A tyrosine on a loop of toxin CcdB from Pseudidiomarina marks the site studied here, where it joins a phenylalanine, a valine, a proline and an alanine in a nonpolar patch. The binder is a 67-residue minibinder. All structures and binding outcomes below are computed predictions, with no experimental measurement behind them.

Target sequence: MAQFDVYENLDADTREAYPFFIDLQNDLLHDLNTRVVAPLVLKQSFKRAPIQALCPVVRGIRAHDSNEEFVVMTHQLASIPLPANQVPVVSLKDQRYVLLNALDFLITGS

Starting binder: GVEVLRIEVESQTPDMVRLRVEARNGGRIFDVDLLLPKALLSGDPDEDSERITVAAAWDDGARLANQ

A model of the two together, with the target as the first chain:
Amino acid sequence: MAQFDVYENLDADTREAYPFFIDLQNDLLHDLNTRVVAPLVLKQSFKRAPIQALCPVVRGIRAHDSNEEFVVMTHQLASIPLPANQVPVVSLKDQRYVLLNALDFLITGS
Amino acid sequence: GVEVLRIEVESQTPDMVRLRVEARNGGRIFDVDLLLPKALLSGDPDEDSERITVAAAWDDGARLANQ
């Protein structure tokens, strides 16, 4: 498991609306039993453009549709234990600056 | 699953709304503060209630996973 890894959401109560979540926790904190994550929402669920600075749009989540767009709900952070046997579907490390800027916006307003 | 019992708007900006939500999960009642983008909401209480319910369920599920 690593920062910016994306996982399928297996929670029956939320997975229809939040099909994935992303690990945003710094890799230096690997000894903790939990990871800080944010859910992803299919961009087509939005009635108008989201605030890109806070809720960035990402692509490349599913390998069969690299243009499918999701919105990272940065303000819905959760601290959860990751399942030991769950494998990430993709890493968004190459988009890390937009994701880190969203966390910075959430925390500092900048 | 999670059932929303009461929703109160605490504050809002042009882009975000902050809600206090009272909800039930089985026999347990809980309160959650939710911050949601208005871009995700329709303004229709019935349609927005489903989005609010799933946001509350996400928060409650994270708490239960840590027990």
């Amino acid at each position: 498991m690593a920062q910016f890894d994306v996982y399928e959401n297996l929670d029956a109560d939320t997975r229809e609306a939040y099909p994935f979540f992303i690990d945003l926790q710094n890799d230096l904190l690997h000894d903790l039993n939990t990871r800080v994550v944010a859910p992803l929402v299919l961009k087509q669920s939005f009635k108008r453009a989201p605030i890109q600075a806070l809720c960035p749009v990402v692509r490349g989540i599913r390998a069969h549709d690299s243009n499918e767009e999701f919105v990272v709900m940065t303000h819905q952070l959760a601290s959860i234990p990751l399942p030991a046997n769950q494998v990430p579907v993709v890493s968004l490390k190459d988009q890390r600056y937009v994701l880190l800027n969203a966390l910075d916006f959430l925390i500092t307003g900048s | 699953g999670v059932e929303v019992l009461r929703i109160e708007v605490e504050s809002q900006t042009p882009d975000m709304v902050r809600l206090r939500v009272e909800a039930r999960n089985g026999g347990r009642i809980f309160d959650v503060d939710l911050l949601l983008p208005k871009a995700l909401l329709s303004g229709d209480p019935d349609e927005d209630s489903e989005r609010i319910t799933v946001a509350a369920a996400w928060d409650d599920g994270a708490r239960l996973a840590n027990q």

In the starting model, the binder's helix lays Val54 and Trp58 against that tyrosine, target Tyr18, while Ala65 and Asn66 reach target Pro81 and Ser79. A binder loop carrying Pro37, Ala39 and Leu40 meets a second patch around target Phe46 and Met73. Each variant is made from the parent, meaning the best design so far, and compared with it.

The Ala65Gly variant shows greatly reduced predicted binding. In the parent, Ala65 rests its methyl group on target Pro81; with glycine, the binder cannot be placed reliably. Glycine removes the methyl and makes a helix more flexible, and either effect could account for the drop. The starting design remains the parent.

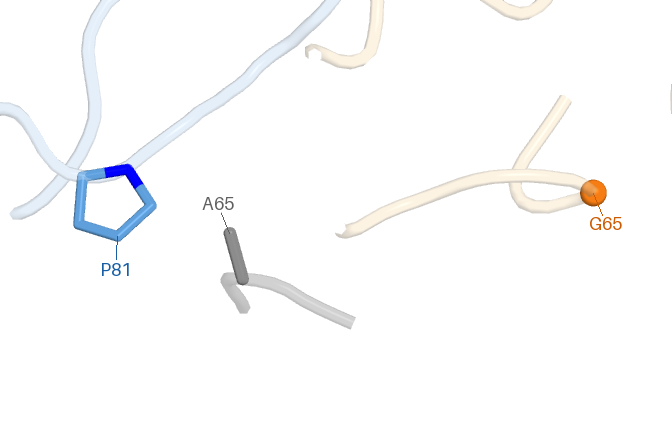
Ala65Gly laid onto the parent's pose beside target Pro81, with the old side chain in gray, the new in orange and the target in blue. Dashes in these pictures mark polar contacts in a single prediction; the text follows the consensus of the predictions, so the two can differ.

Bottom line on Asn66Ser: much poorer predicted binding. The parent's Asn66 hydrogen-bonds to the backbone of target Ser79, while the variant has no trustworthy pose to inspect. Serine is also polar, but its short hydroxyl may be an imperfect substitute for the amide. Asn66 stays.

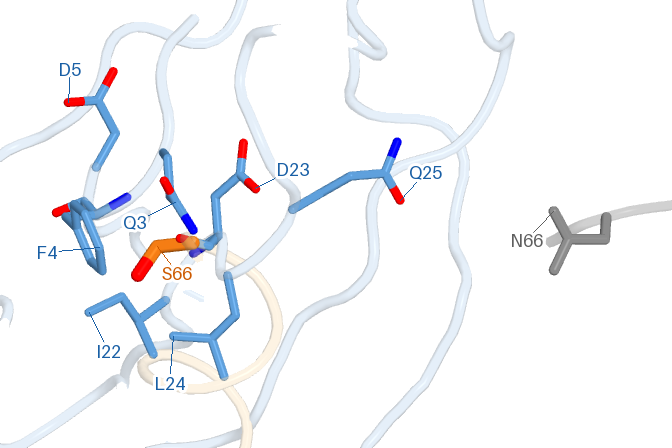
Asn66Ser laid onto the parent's pose, with target Gln3 to Asp5 and Ile22 to Gln25 drawn.

Modelled binding after Leu40Tyr is far better than that of the parent. From the binder's loop, leucine contacts target Ser45 and Phe46. Tyrosine keeps Phe46 and trades Ser45 for target Val41 and Met73. The larger aromatic side chain probably covers this nonpolar patch more fully. This variant becomes the parent.

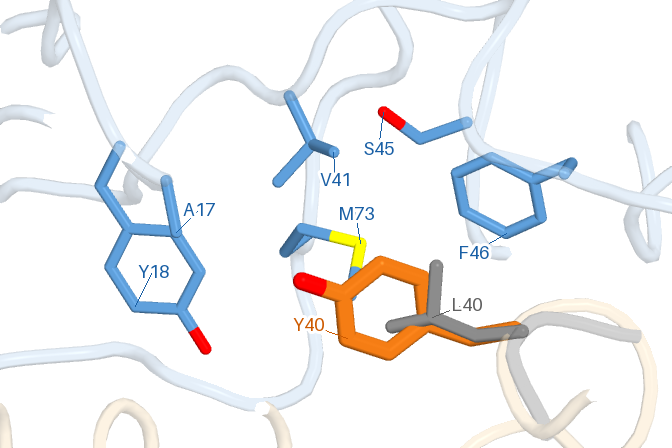
Leu40Tyr among target residues including Val41, Ser45, Phe46 and Met73.

Binding-wise, the Ala65Val variant is predicted to be severely impaired. The parent has alanine against target Pro81, but the variant yields no dependable complex. Valine branches close to the backbone, which suits helices poorly and may crowd the proline. With glycine also unfavorable, the position seems to need a small residue that supports a helix, and Ala65 is kept.

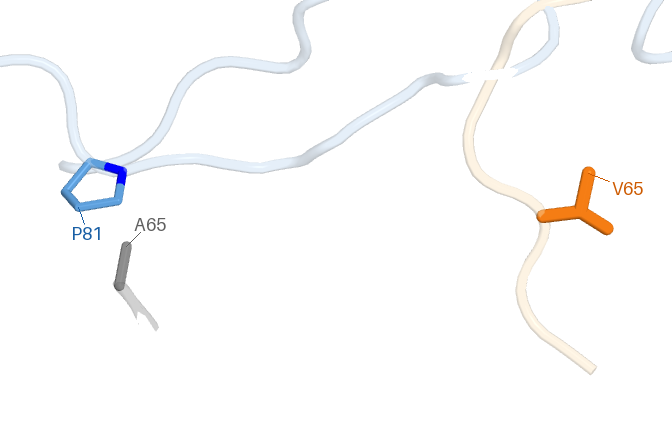
Ala65Val laid onto the parent's pose next to target Pro81.

With Ala57Asn present, the binder's hold on the target is expected to loosen. Ala57, on the helix, only grazes target Asp13 and Thr14. Asparagine sits more firmly against Asp13, and binder Ala62 gains a contact with target Ala78. These added contacts do not explain the decline, though asparagine's weaker preference for helices might. The mutation is dropped.

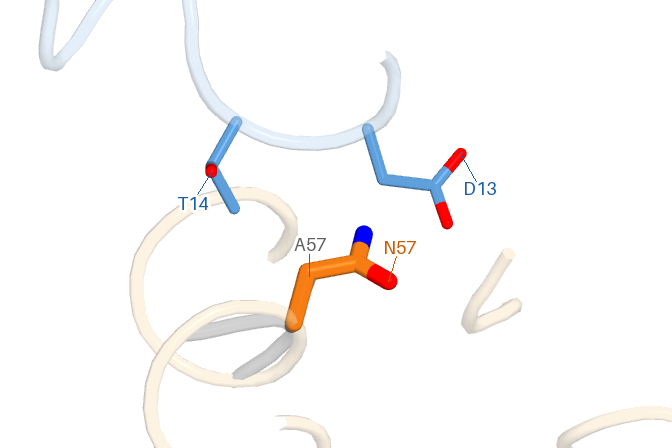
Ala57Asn beside target Asp13 and Thr14.

The variant pairing Val54Ala with Trp58Phe shows sharply reduced computed binding. On the helix, Val54 lies against target Thr14, Ala17 and Tyr18, which alanine hardly reaches. Trp58 contacts target Tyr18, Phe21, Val37, Pro39 and Ala78 and hydrogen-bonds to the backbone of Gln76. Phenylalanine, smaller and without a ring NH, loses Phe21, Val37 and that bond. Both mutations thin the packing, so neither can be blamed alone, and neither is kept.

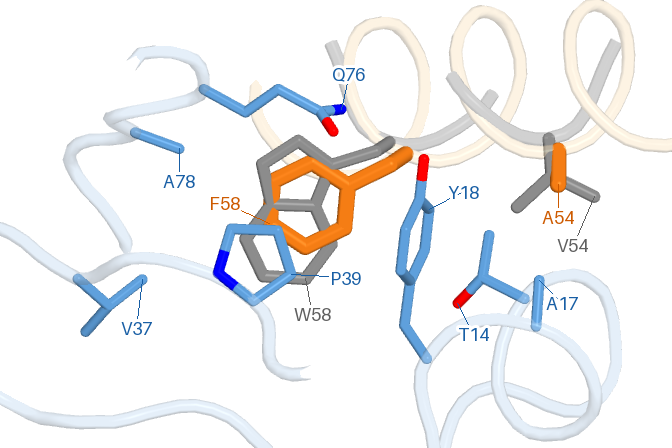
Val54Ala and Trp58Phe with target Thr14, Ala17, Tyr18, Val37, Pro39, Gln76 and Ala78.

Bottom line on Arg51Phe: improved predicted binding. In the parent's helix, Arg51 touches target Ser45 and hydrogen-bonds to its backbone. Phenylalanine instead settles against target Arg48 and Met73, and a neutral ring plausibly suits these neighbors better than another positive charge.

The interface also shifts elsewhere. Hydrogen bonds form between binder Asn25 and target Asp13 and between the backbone of binder Tyr40 and target Arg48, and binder Pro37 meets target Ile51. Binder Asp15, Ala39 and Ser42 lose contact with target Ile51, Arg48 and Lys47, respectively. Phe51 joins Tyr40 in the parent.

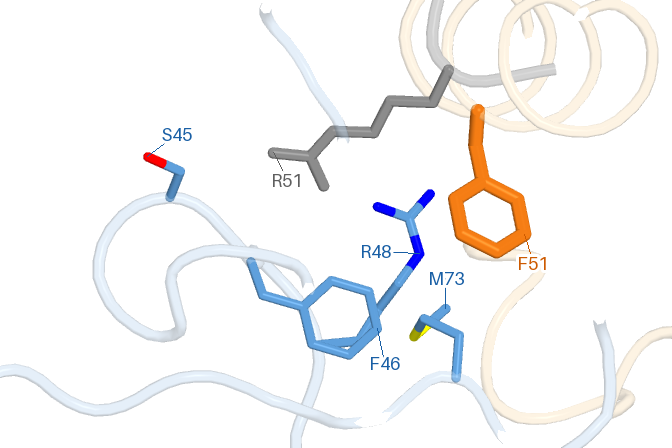
Arg51Phe with target Ser45, Phe46, Arg48 and Met73.

Predicted binding after Ala57Gly is far worse than that of the parent. Ala57 only brushes target Asp11, Asp13 and Thr14, yet the glycine variant finds no convincing pose. With so little contact to lose, the likelier cause is a less stable helix right beside binder Trp58, which would also fit the asparagine result. Ala57 stays.

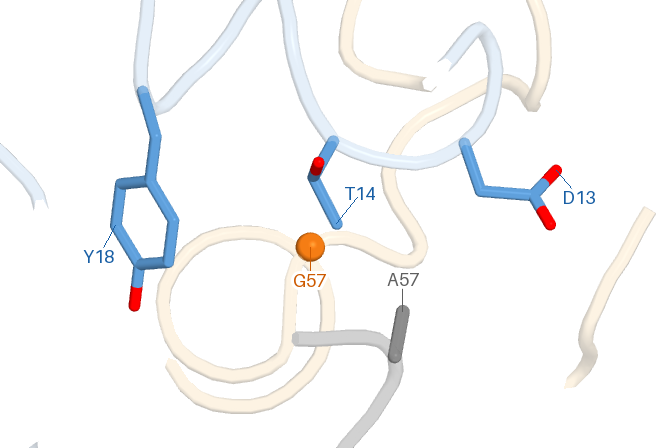
Ala57Gly laid onto the parent's pose near target Asp13, Thr14 and Tyr18.

Binding-wise, the variant with Leu36Met and Ser49Arg is predicted to be improved. Position 36, on the binder's third strand, just skims target His75 as either leucine or methionine. Position 49, on the helix, makes no lasting contact with the target before or after. The contacts do not explain the gain, and the two effects cannot be separated. Both mutations pass into the parent.

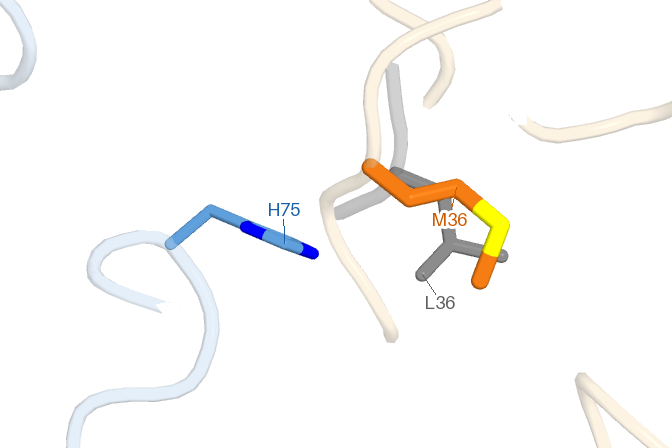
Leu36Met beside target His75.

With Asp15Glu present, the binder's hold is expected to stay about the same. In this parent, the loop residue has no consistent partner on the target, and glutamate finds none either. Keeping the charge and adding one methylene apparently matters little here. The parent retains Asp15.

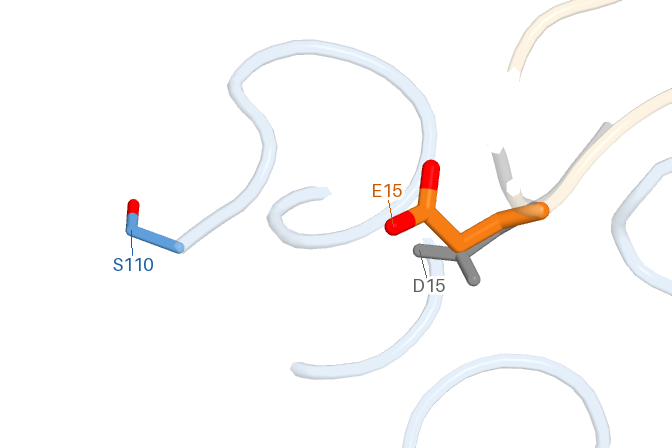
Asp15Glu, with target Ser110 drawn.

The variant combining Leu35Glu and Ala65Phe shows much weaker predicted binding. In the parent, Leu35 on the third strand lightly touches target His75 and Leu106, and Ala65 meets target Pro81. The variant cannot be positioned with confidence. A charge in place of leucine could disturb the binder's fold, and a large ring could crowd the proline, but the pair leaves the cause open. Both are discarded.

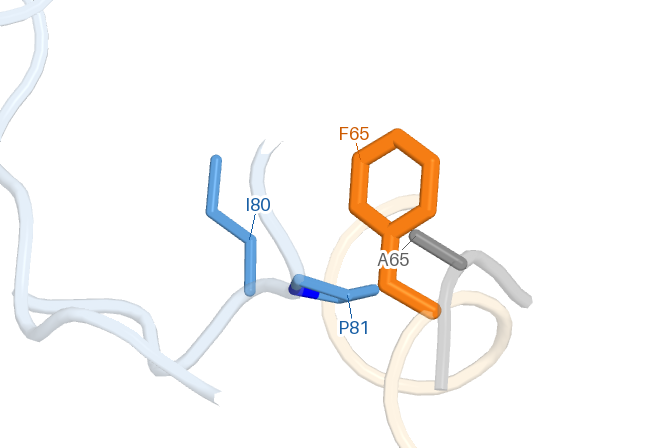
Ala65Phe with target Ile80 and Pro81.

Bottom line on Trp58Asn: far poorer modelled binding. The parent's tryptophan spans the nonpolar patch around target Tyr18 and bonds to the backbone of target Gln76; with asparagine, no reliable complex emerges. A small amide can donate a hydrogen bond but presumably cannot replace the broad indole surface. Trp58 is kept.

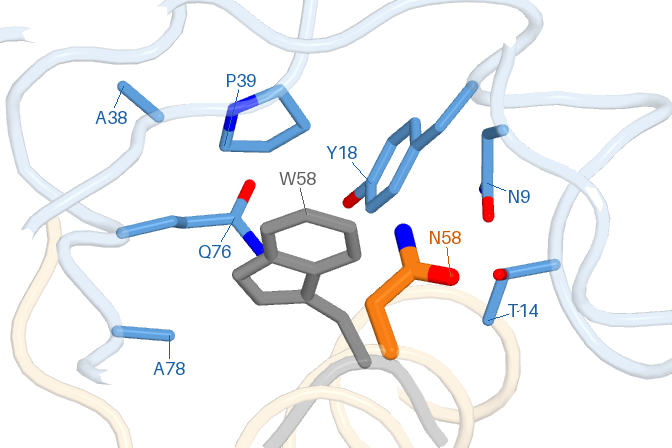
Trp58Asn laid onto the parent's pose among target residues including Tyr18, Pro39, Gln76 and Ala78.

Computed binding after Asn66Val is far worse than that of the parent. The hydrogen bond to the backbone of target Ser79 disappears, leaving only glancing contact with target Thr34, Ser79, Ile80 and Pro81. Binder Tyr40 and Ala62 gain contacts with target Met73 and Ala78, while binder Val2 and Phe51 lose theirs with target Asp13 and Arg48. A branched nonpolar side chain seems a poor match for exposed backbone, and the parent stands.

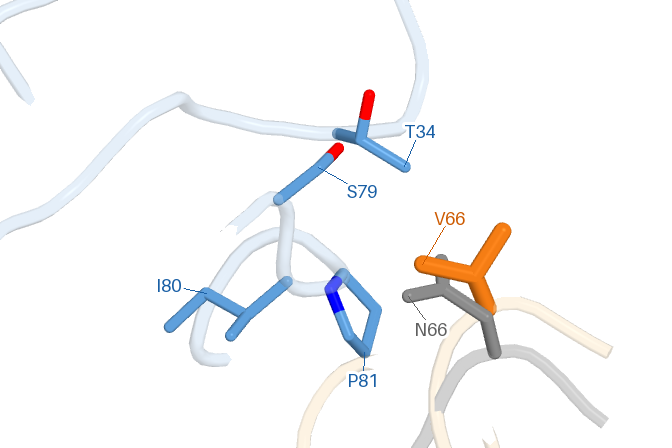
Asn66Val with target Thr34, Ser79, Ile80 and Pro81.

Binding-wise, the variant carrying Phe51Ala and Asn66Ser is predicted to be impaired. Alanine gives up all of Phe51's packing against target Phe46, Arg48 and Met73, whereas Ser66 keeps the bond to target Ser79. Binder Asp15, Lys38 and Ala39 pick up contacts with target Ile51, Arg48 and Phe46, respectively. Binder Val2 and Asn25 leave target Asp13, and binder Pro37 leaves target Ile51. This variant alone cannot apportion the loss, and neither mutation is carried forward.

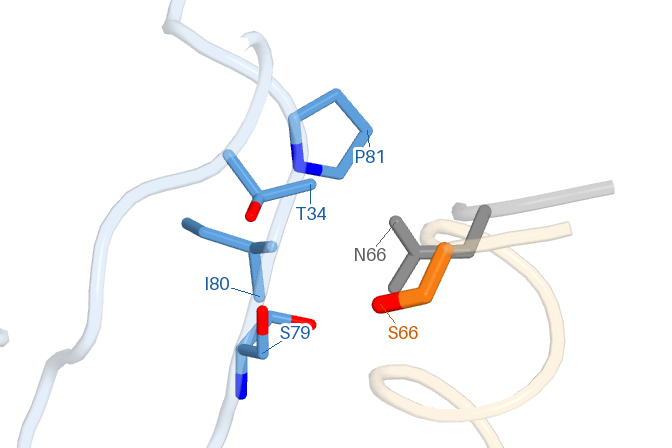
Asn66Ser in the double variant, with target Thr34, Ser79, Ile80 and Pro81.

With Asn66Ser alone in the current parent, the binder's hold is expected to loosen. Serine still bonds to the backbone of target Ser79, and the only contact lost is between binder Val2 and target Asp13. The bond by itself therefore seems insufficient, and asparagine's reach or geometry may matter. The penalty is milder than in the starting design and resembles that of the preceding pair, leaving the cost of Phe51Ala uncertain. Asn66 remains.

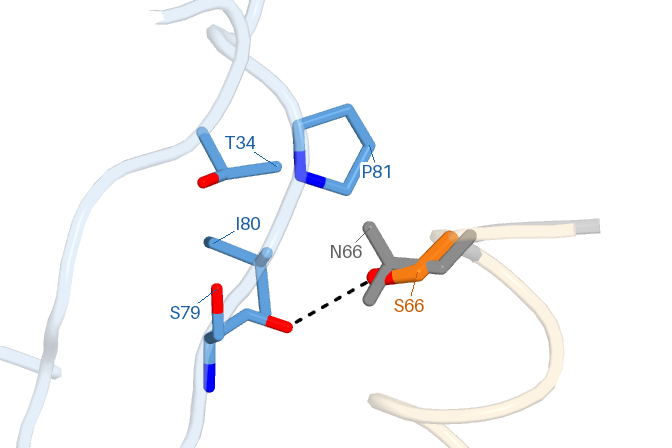
Asn66Ser on its own, with target Thr34, Ser79, Ile80 and Pro81.

The Glu47Trp variant shows greatly reduced predicted binding. Glu47, on the helix, forms a salt bridge with target Lys47 in the starting design, but in this parent it only grazes target Lys47 and Arg48. The variant has no credible pose, so the reason is uncertain: tryptophan may remove a useful charge attraction or add bulk that does not fit. Glu47 stays.

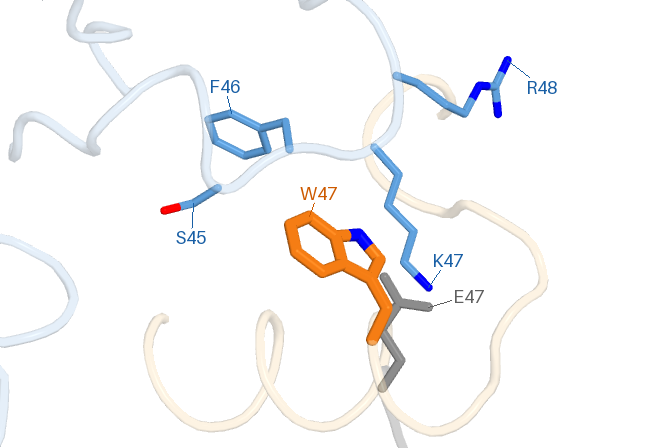
Glu47Trp laid onto the parent's pose near target Ser45, Phe46, Lys47 and Arg48.

The best design of the series carries Leu36Met, Leu40Tyr, Ser49Arg and Arg51Phe. Its predicted binding is far better than that of the start, and its interface is modelled with confidence.

Final binder: GVEVLRIEVESQTPDMVRLRVEARNGGRIFDVDLLMPKAYLSGDPDEDREFITVAAAWDDGARLANQ

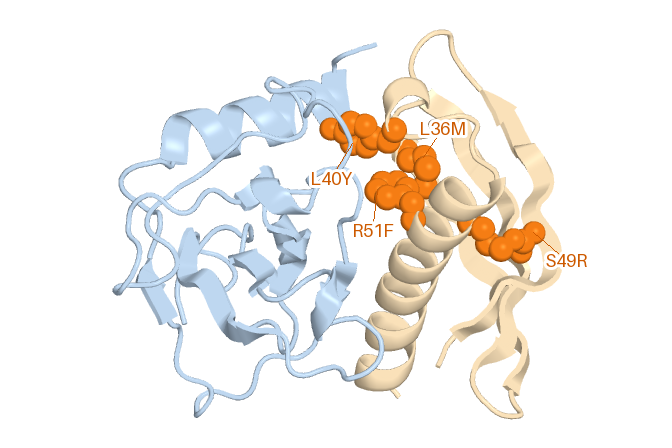
The final complex, with the target in pale blue, the binder in pale orange and the side chains that differ from the start as orange spheres.

Against this target, the predictions favor aromatic side chains on two patches. On the first, binder Trp58 covers target Tyr18, Phe21, Val37, Pro39 and Ala78 and bonds to the backbone of Gln76, with binder Val54 alongside. On the second, binder Tyr40 and Phe51, each an improvement as a single mutation, share target Phe46 and Arg48. In the final model, Phe51 also meets target Met73, while Tyr40 reaches target Pro50, Ile51, Cys55 and His75 and bonds to the backbone of Ile51.

Around these anchors, the predictions favor small, helix-supporting alanines at binder positions 57 and 65, asparagine at 66 facing the backbone of target Ser79, and glutamate over tryptophan at 47, near the target's basic loop. Binder Met36 and Arg49 are favored as a pair, for reasons the contacts do not show. The models argue against glycine or larger residues in place of either alanine, against shrinking Trp58, and against exchanging the amide of Asn66 for serine or valine.